# A helical minibinder against an SCP domain-containing protein

A phenylalanine sits in a loop near the C terminus of this target, an SCP domain-containing protein from a flowering plant (Magnoliopsida). With its proline, isoleucine and valine neighbors it makes a nonpolar patch, in a site otherwise built largely from polar, glycine-rich loops.

The target sequence: MPRTIPRTFSTRTARALVGVGPMTWDDNVAAYAQNYANQRAGDCNLIHSGGQYGENLFWGWDADYSAADAVNSWVSEAADYDYNSNTCAAGKQCGHYTQVVWRNSVRLGCTKVGCNNGGIFIICNYDPPGNFIVQTPY

The starting minibinder, 85 residues long: MAASRKKPNPGLSPAEQAYYLRRIIELAAEAERLAEEIGDLDPEVYKYQNKLNYKYLDDNDYREAFKAAEKYIEFLKRRREEKRQ

Backbone model:
């Protein structure tokens, strides 16, 4: 569990930059994320849970990555995203960023687990889910 | 090293990618119209939408995203019929 380090800090900052309100930490969403992360700890493969929440996954090796590191990685996709056309630069992926800044996603829960192979698996879940294909995130 | 992305779908020509992308956008727009007609969305609707999104946005697997979009449309049509009864 993160101590008093802001669980939503990087997410709040990214949303503020585009005029979208902060999310609220939700213990039920966080419990869902924790339960799924525990299932993945054996291999830390980037496999989505298949549930009802929006979901961003992060795997890292060679460092003790934090939730902020994962969020920063997802938000870095903003550089490839063009809001006016609602498109991502060719060969790039922007769906982690668009979920982070999805206006109608209002509840957040995240967790981090160590992997059997020494890596770090980080997951955030978003309620309601975002990334409806024909909608802009904000 | 850190990773949060899936590799793109190999084996589609540029013409095939354009075809599937167009079809995916068309089906997503139809799904939006069906969802609005249904009104209330529930966890099962969200699961179908998420499967489509992950294939389209995370995996860039347009062939599988198209199949997921077709299943999503069929599910929404069933849900609409259930609600009319």
């Amino acid at each position: 569990m993160p101590r008093t380090i802001p669980r939503t800090f990087s997410t709040r900052t990214a949303r503020a930059l585009v005029g979208v309100g902060p999310m609220t930490w939700d213990d039920n969403v966080a419990a869902y994320a924790q339960n799924y992360a525990n299932q993945r700890a054996g291999d830390c493969n980037l496999i989505h849970s298949g549930g009802q929440y929006g979901e961003n996954l992060f795997w890292g090796w060679d460092a003790d990555y934090s939730a902020a590191d994962a969020v920063n990685s997802w938000v870095s996709e903003a550089a490839d995203y063009d809001y006016n056309s609602n498109t991502c630069a060719a060969g790039k992926q922007c769906g982690h960023y668009t979920q982070v800044v999805w206006r109608n996603s209002v509840r957040l829960g995240c967790t981090k687990v160590g992997c059997n192979n020494g890596g770090i698996f980080i997951i955030c879940n978003y309620d309601p889910p975002g990334n409806f294909i024909v909608q802009t995130p904000y | 090293m850190a990773a949060s992305r899936k590799k793109p779908n190999p084996g589609l020509s540029p013409a095939e990618q354009a075809y599937y992308l167009r079809r995916i956008i068309e089906l997503a727009a139809e799904a939006e119209r069906l969802a609005e007609e249904i009104g209330d969305l529930d966890p099962e609707v969200y699961k179908y939408q998420n499967k489509l999104n992950y294939k389209y946005l995370d995996d860039n697997d347009y062939r599988e995203a198209f199949k997921a979009a077709e299943k999503y449309i069929e599910f929404l049509k069933r849900r609409r019929e259930e609600k009319r009864q």

Nothing here is measured in a lab: the structures and the outcomes are all computed predictions.

Initially, the binder's helix 1 lies against the target's I133, V134 and Q135, while helix 2 runs across the target's H48–Y53 and P129–I133 loops. Each candidate is compared with its parent, the best design up to that point. Substitutions always refer to the binder.

## The N-terminal loop, helix 2 and the loop beyond

If A3→I and N60→P are introduced, the predicted verdict for binding is impairment. A3 only grazes the target's L46 and W59, whereas I3 makes a backbone hydrogen bond with W59. Just past helix 2, proline gives up the asparagine's faint contact with target Q93, and the binder's nearby D58 loses its backbone hydrogen bond to that residue. Proline may constrain this loop awkwardly, though the two substitutions cannot be separated.

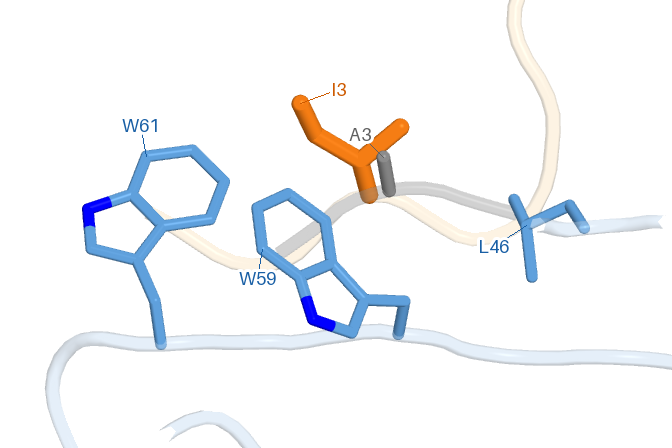
A3→I beside target L46, W59 and W61, with the old side chain in gray, the new one in orange and target residues in blue. In every panel, a dashed line is a polar contact in that particular model; the description keeps to bonds found in a majority of the models.

The computed effect of S4→T with Q49→H is favorable. S4 merely brushes the target, but T4 rests against target W74 and hydrogen bonds through its backbone to H96. In helix 2, Q49 touches target F132 alone; histidine keeps that contact, adds P129 and hydrogen bonds to the G130 backbone. A flat ring with polar nitrogens plausibly suits a spot where nonpolar side chains adjoin exposed backbone. Both substitutions carry forward.

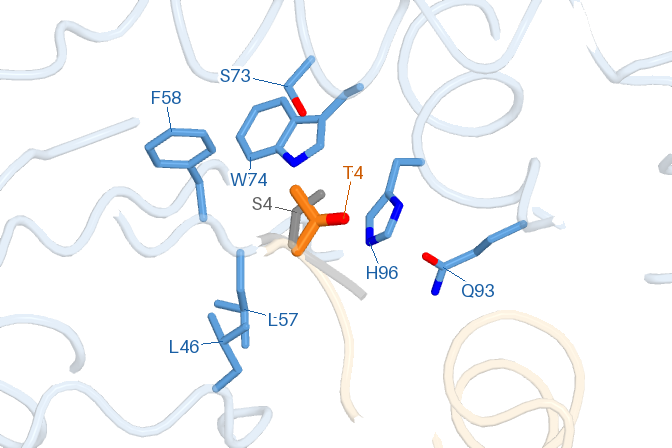
S4→T among target L46, F58, W74, Q93 and H96.

Next come A3→G and N50→G, and binding is predicted to be far looser than the parent's. The variant cannot be placed reliably on the target. In the parent, A3 has a backbone hydrogen bond with target W59, and N50 hydrogen bonds to the backbone of target G51 and Y53. Glycine removes the asparagine's amide and tends to destabilize a helix, so I suspect position 50.

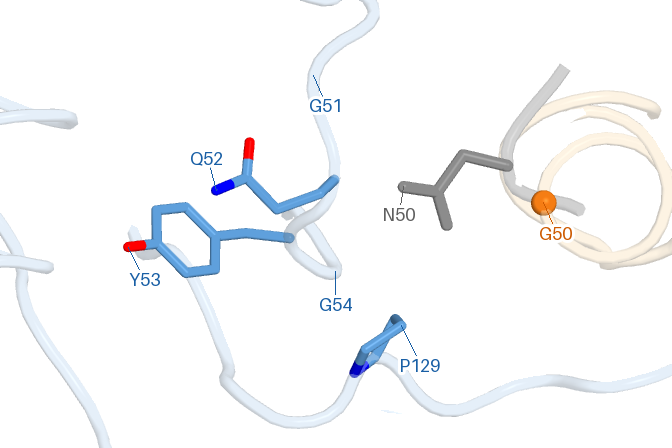
N50→G next to target G51, Q52 and Y53.

The N60→M variant's modelled grip is tighter than before. The parent's asparagine just skims target K92, while methionine settles against Q93, probably because its long, flexible side chain can lie along the glutamine's methylenes. The gain comes even though the binder's N terminus loses contacts with target W59, W61 and Y65. With only one substitution, the credit is clear, and M60 joins the parent.

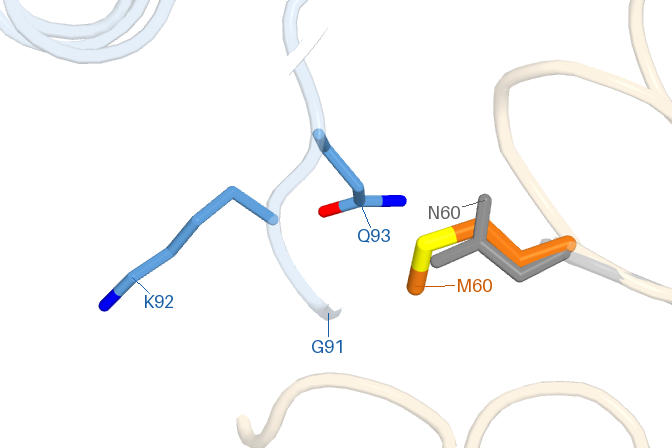
N60→M near target G91, K92 and Q93.

Given N50→S and D58→N, the model expects greatly diminished binding. Serine keeps the hydrogen bond to the target's G51 backbone but loses the one to Y53, and the binder's N53 lets go of the target's N131 backbone. N58 preserves the aspartate's bonds to target H48 and Q93 and adds one to H96. Serine may be too short to bridge the loop, although losing the negative charge beside H48 could also matter.

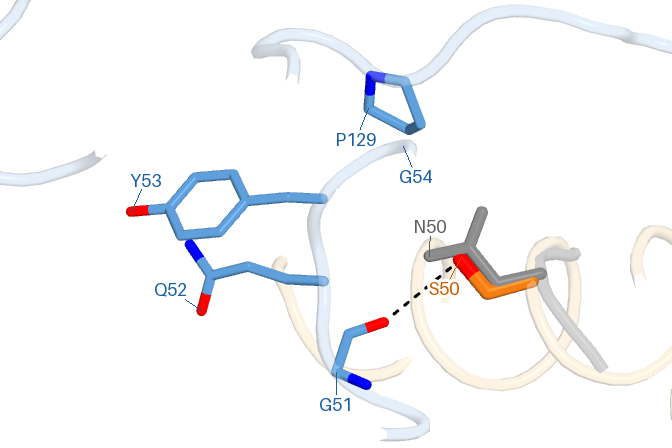
N50→S beside target G51, Y53 and P129.

## The N terminus and helix 1 at Q135

As for M1→Q with E32→D, the binder ends up binding better in the prediction. Methionine hardly touches target W59 and Y65, whereas glutamine's amide hydrogen bonds to Y65. In helix 1, the shorter aspartate keeps the glutamate's hydrogen bond to target Q135 but no longer leans on V134, which the binder's I25 now contacts. Either the new polar contact or a closer fit of helix 1 could account for the gain. Both substitutions are kept.

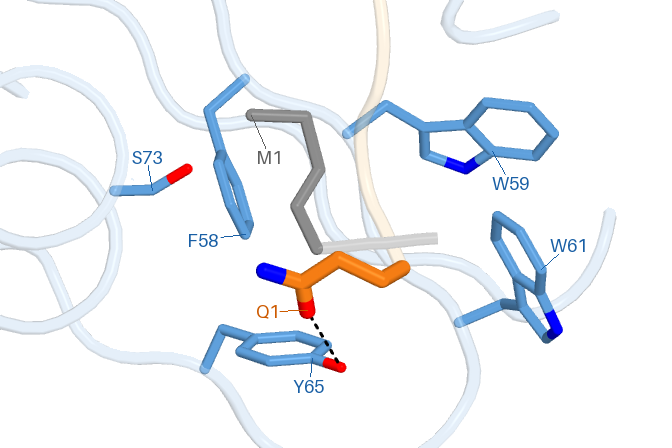
M1→Q with target W59, W61 and Y65.

With D32→L and D58→E, the computed verdict is severe impairment. Leucine touches target Q135 but cannot hydrogen bond to it. Glutamate loses the aspartate's bonds to target H48 and Q93, despite having the same charge, which suggests that length matters at 58. The whole binder shifts, and its H49 comes away from target P129 and G130. New contacts with target F132 do not make up the loss.

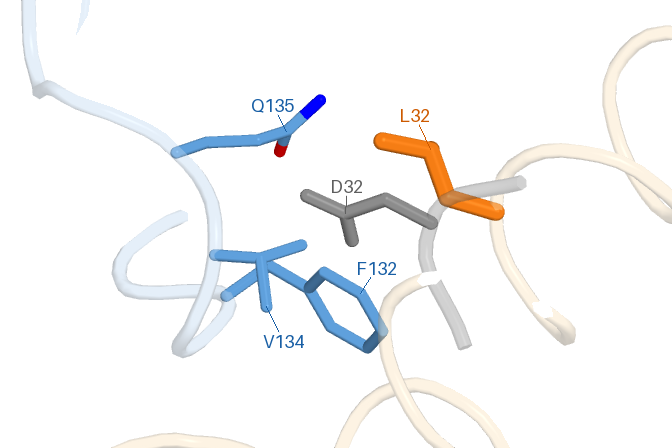
D32→L beside target F132, V134 and Q135.

## The middle of helix 2

The predicted effect of N53→Y with Y54→L is strongly detrimental, and no dependable binding arrangement emerges. In the parent, N53 lies loosely by target G130 and N131, while Y54 rests against target H48. A tyrosine at 53 may be too bulky so near the loop's backbone. Leucine also removes the ring facing H48, and this pair cannot apportion the damage.

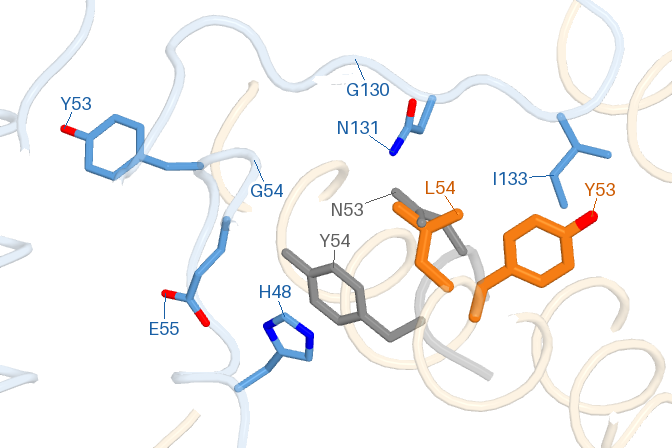
N53→Y and Y54→L, laid onto the parent's pose, near target H48, G130 and N131.

H49→I with Y54→R gives a candidate predicted to bind more loosely than the parent. Isoleucine still touches target F132 but loses both P129 and the hydrogen bond to G130. Arginine maintains the contact with target H48 and adds a hydrogen bond to the target's Y53 backbone. The visible losses are at 49, suggesting that nonpolar bulk is an incomplete replacement for histidine.

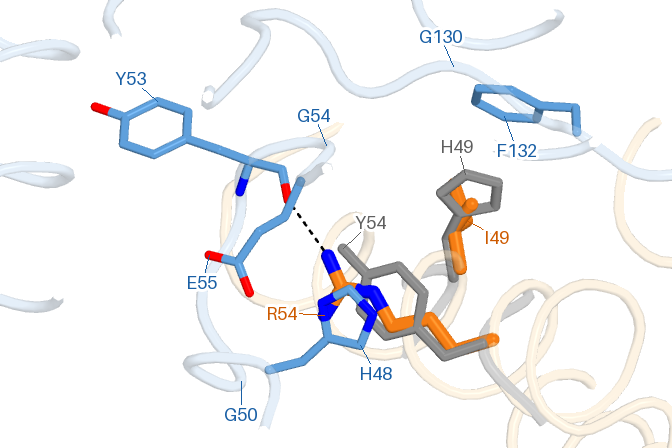
H49→I and Y54→R with target H48, Y53, G130 and F132.

The variant carrying Q1→H and N50→I has a far looser modelled grip, with no trustworthy placement on the target. It replaces the glutamine that bonds to target Y65 and the asparagine that bonds to the G51 and Y53 backbone. Isoleucine's side chain offers those polar groups nothing. Glycine, serine and isoleucine at 50 all accompany large losses, which points to a need for asparagine, though each comes with a second substitution.

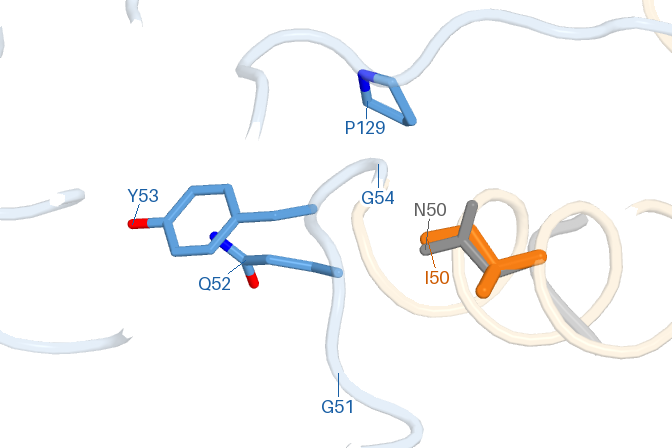
N50→I next to target G51, Q52 and Y53.

Given T4→S and H49→Q, which restore the starting residues, expected binding is much diminished. Position 4 makes only glancing contact either way, since T4 no longer reaches target W74 in this parent. Glutamine retains target F132 but loses P129 and G130. The binder shifts, separating its I25, A28 and P43 from target V134, I133 and Q52, respectively. I infer that histidine helps hold both helices in register.

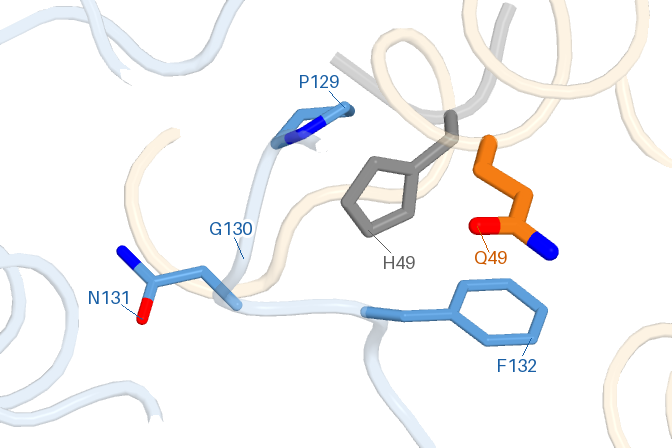
H49→Q against target P129, G130 and F132.

## Contacts at F58, Q52 and H48

As for A2→N with P43→N, the binder is predicted to end up binding worse. Alanine lies against target F58 and W59; asparagine keeps F58 and trades W59 for a hydrogen bond to S73. Position 43 touches target Q52 with either residue. The contacts do not clearly explain the decline, although proline's rigidity may be useful early in helix 2.

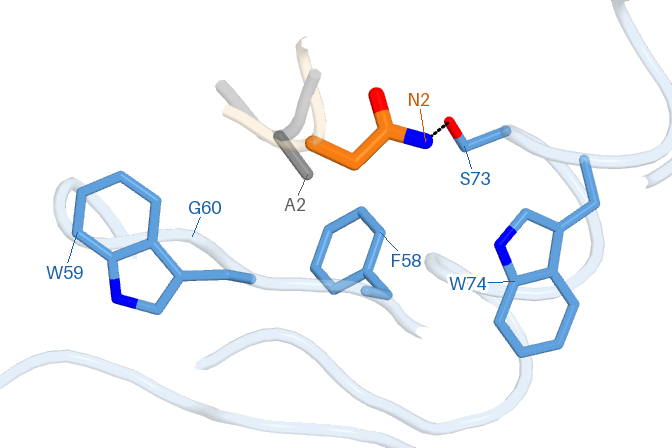
A2→N near target F58, W59 and S73.

If N53→A and Y54→S are introduced, the predicted verdict is essentially no change, and the parent stays. Alanine, like the asparagine, only grazes target N131, and serine gives up most of the tyrosine's contact with target H48. Neither original side chain appears essential. That makes crowding by a tyrosine at 53 a likelier explanation for the N53→Y, Y54→L result than loss of the ring at 54.

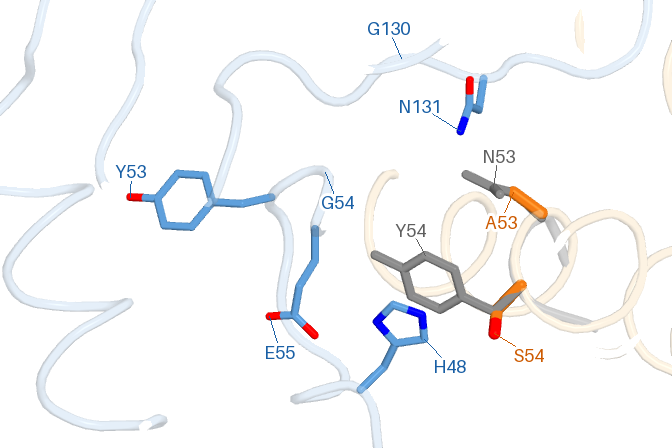
N53→A and Y54→S beside target H48, G130 and N131.

## The loop from P129 to V134

The computed effect of I25→K with H49→Q is heavily detrimental, leaving the binder's position uncertain. In the parent, I25 makes a nonpolar contact with target V134, an unpromising partner for a charged lysine. Glutamine at 49 again removes the ring that spans target P129 and F132. The two changes may compound each other.

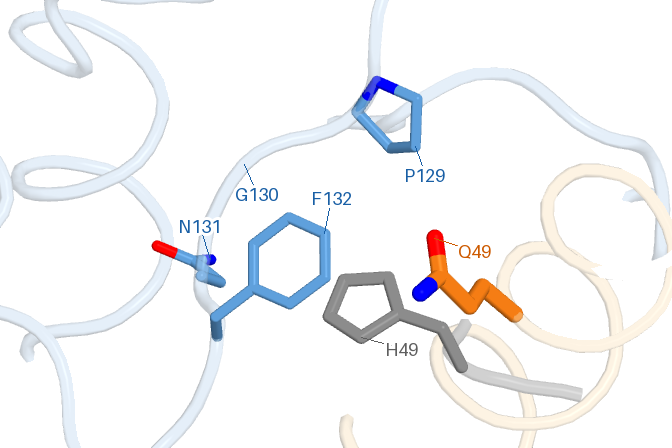
H49→Q, laid onto the parent's pose, with target P129, G130 and F132.

For T4→R with H49→L, the forecast is much looser binding than the parent's, again without a credible bound structure. T4 only brushes target L46 and Q93, though arginine could introduce bulk or charge that fits poorly there. Leucine, like isoleucine, cannot supply histidine's hydrogen bond to target G130. Every replacement of H49 accompanies a predicted loss, although none is tested alone.

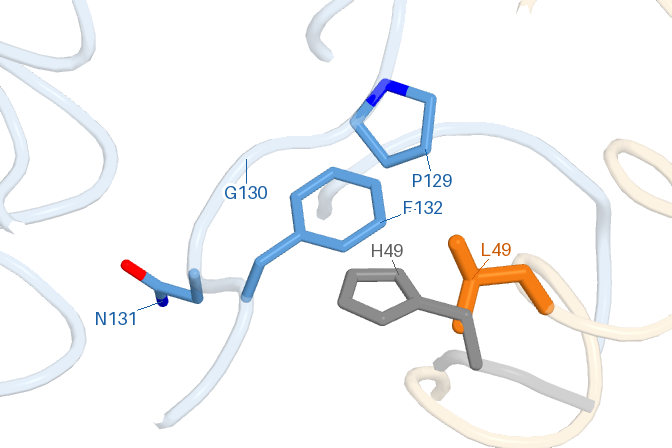
H49→L, laid onto the parent's pose, by target P129, G130 and F132.

The A28→W variant's predicted grip is far looser than before, and the model finds no convincing way to dock it. In the parent, alanine's methyl group sits directly against target I133. This substitution is made alone, so the loss belongs to tryptophan, most likely because its large ring cannot fit where helix 1 approaches the loop so closely.

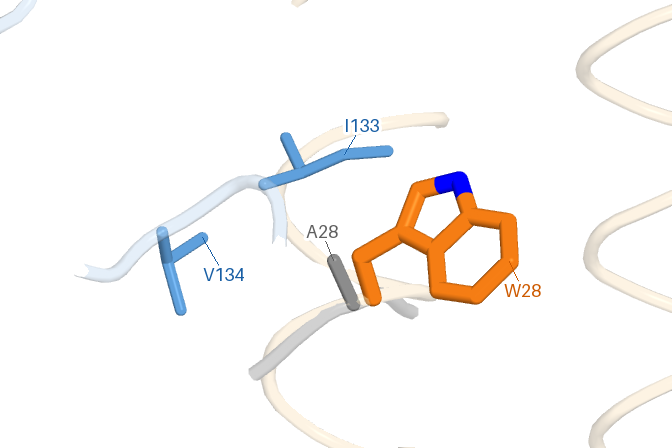
A28→W, laid onto the parent's pose, next to target I133 and V134.

## What the target wants

The best design overall carries M1→Q, S4→T, E32→D, Q49→H and N60→M. It is predicted to bind far better than the start, with a confidently modelled interface.

Its sequence: QAATRKKPNPGLSPAEQAYYLRRIIELAAEADRLAEEIGDLDPEVYKYHNKLNYKYLDDMDYREAFKAAEKYIEFLKRRREEKRQ

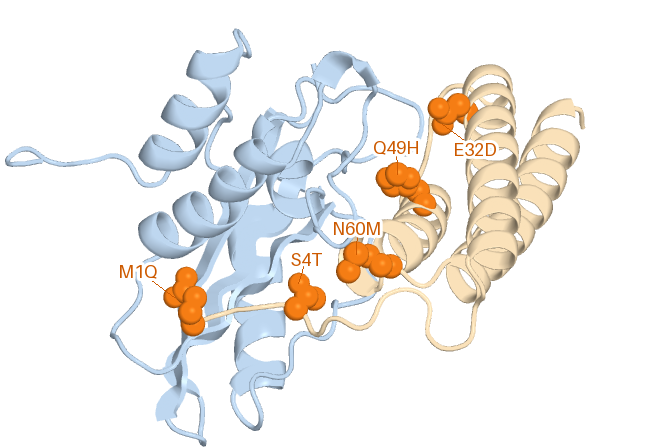
The final complex, with the target in pale blue, the binder in pale orange and side chains that differ from the start as orange spheres.

The predictions favor a core of precisely sized polar residues on helix 2. Histidine at 49 lies against target P129 and F132 while bonding to G130, asparagine at 50 bridges the backbone of target G51 and Y53, and aspartate at 58 engages target H48 and Q93. These preferences are inferred from paired substitutions, with the most consistent support at 49 and 50.

Around that core, they favor a small residue at 28 against target I133, which the binder's L52 and Y56 also contact, and methionine at 60 against target Q93. Less certainly, they favor a nonpolar residue at 25 for target V134, and hydrogen-bonding side chains at 32 and 1 for target Q135 and Y65. Positions 53 and 54 tolerate small residues together.

The changes to avoid are bulk at 28 and probably 53, purely nonpolar replacements at 49 or 50, a shorter side chain at 50, and probably a longer one at 58.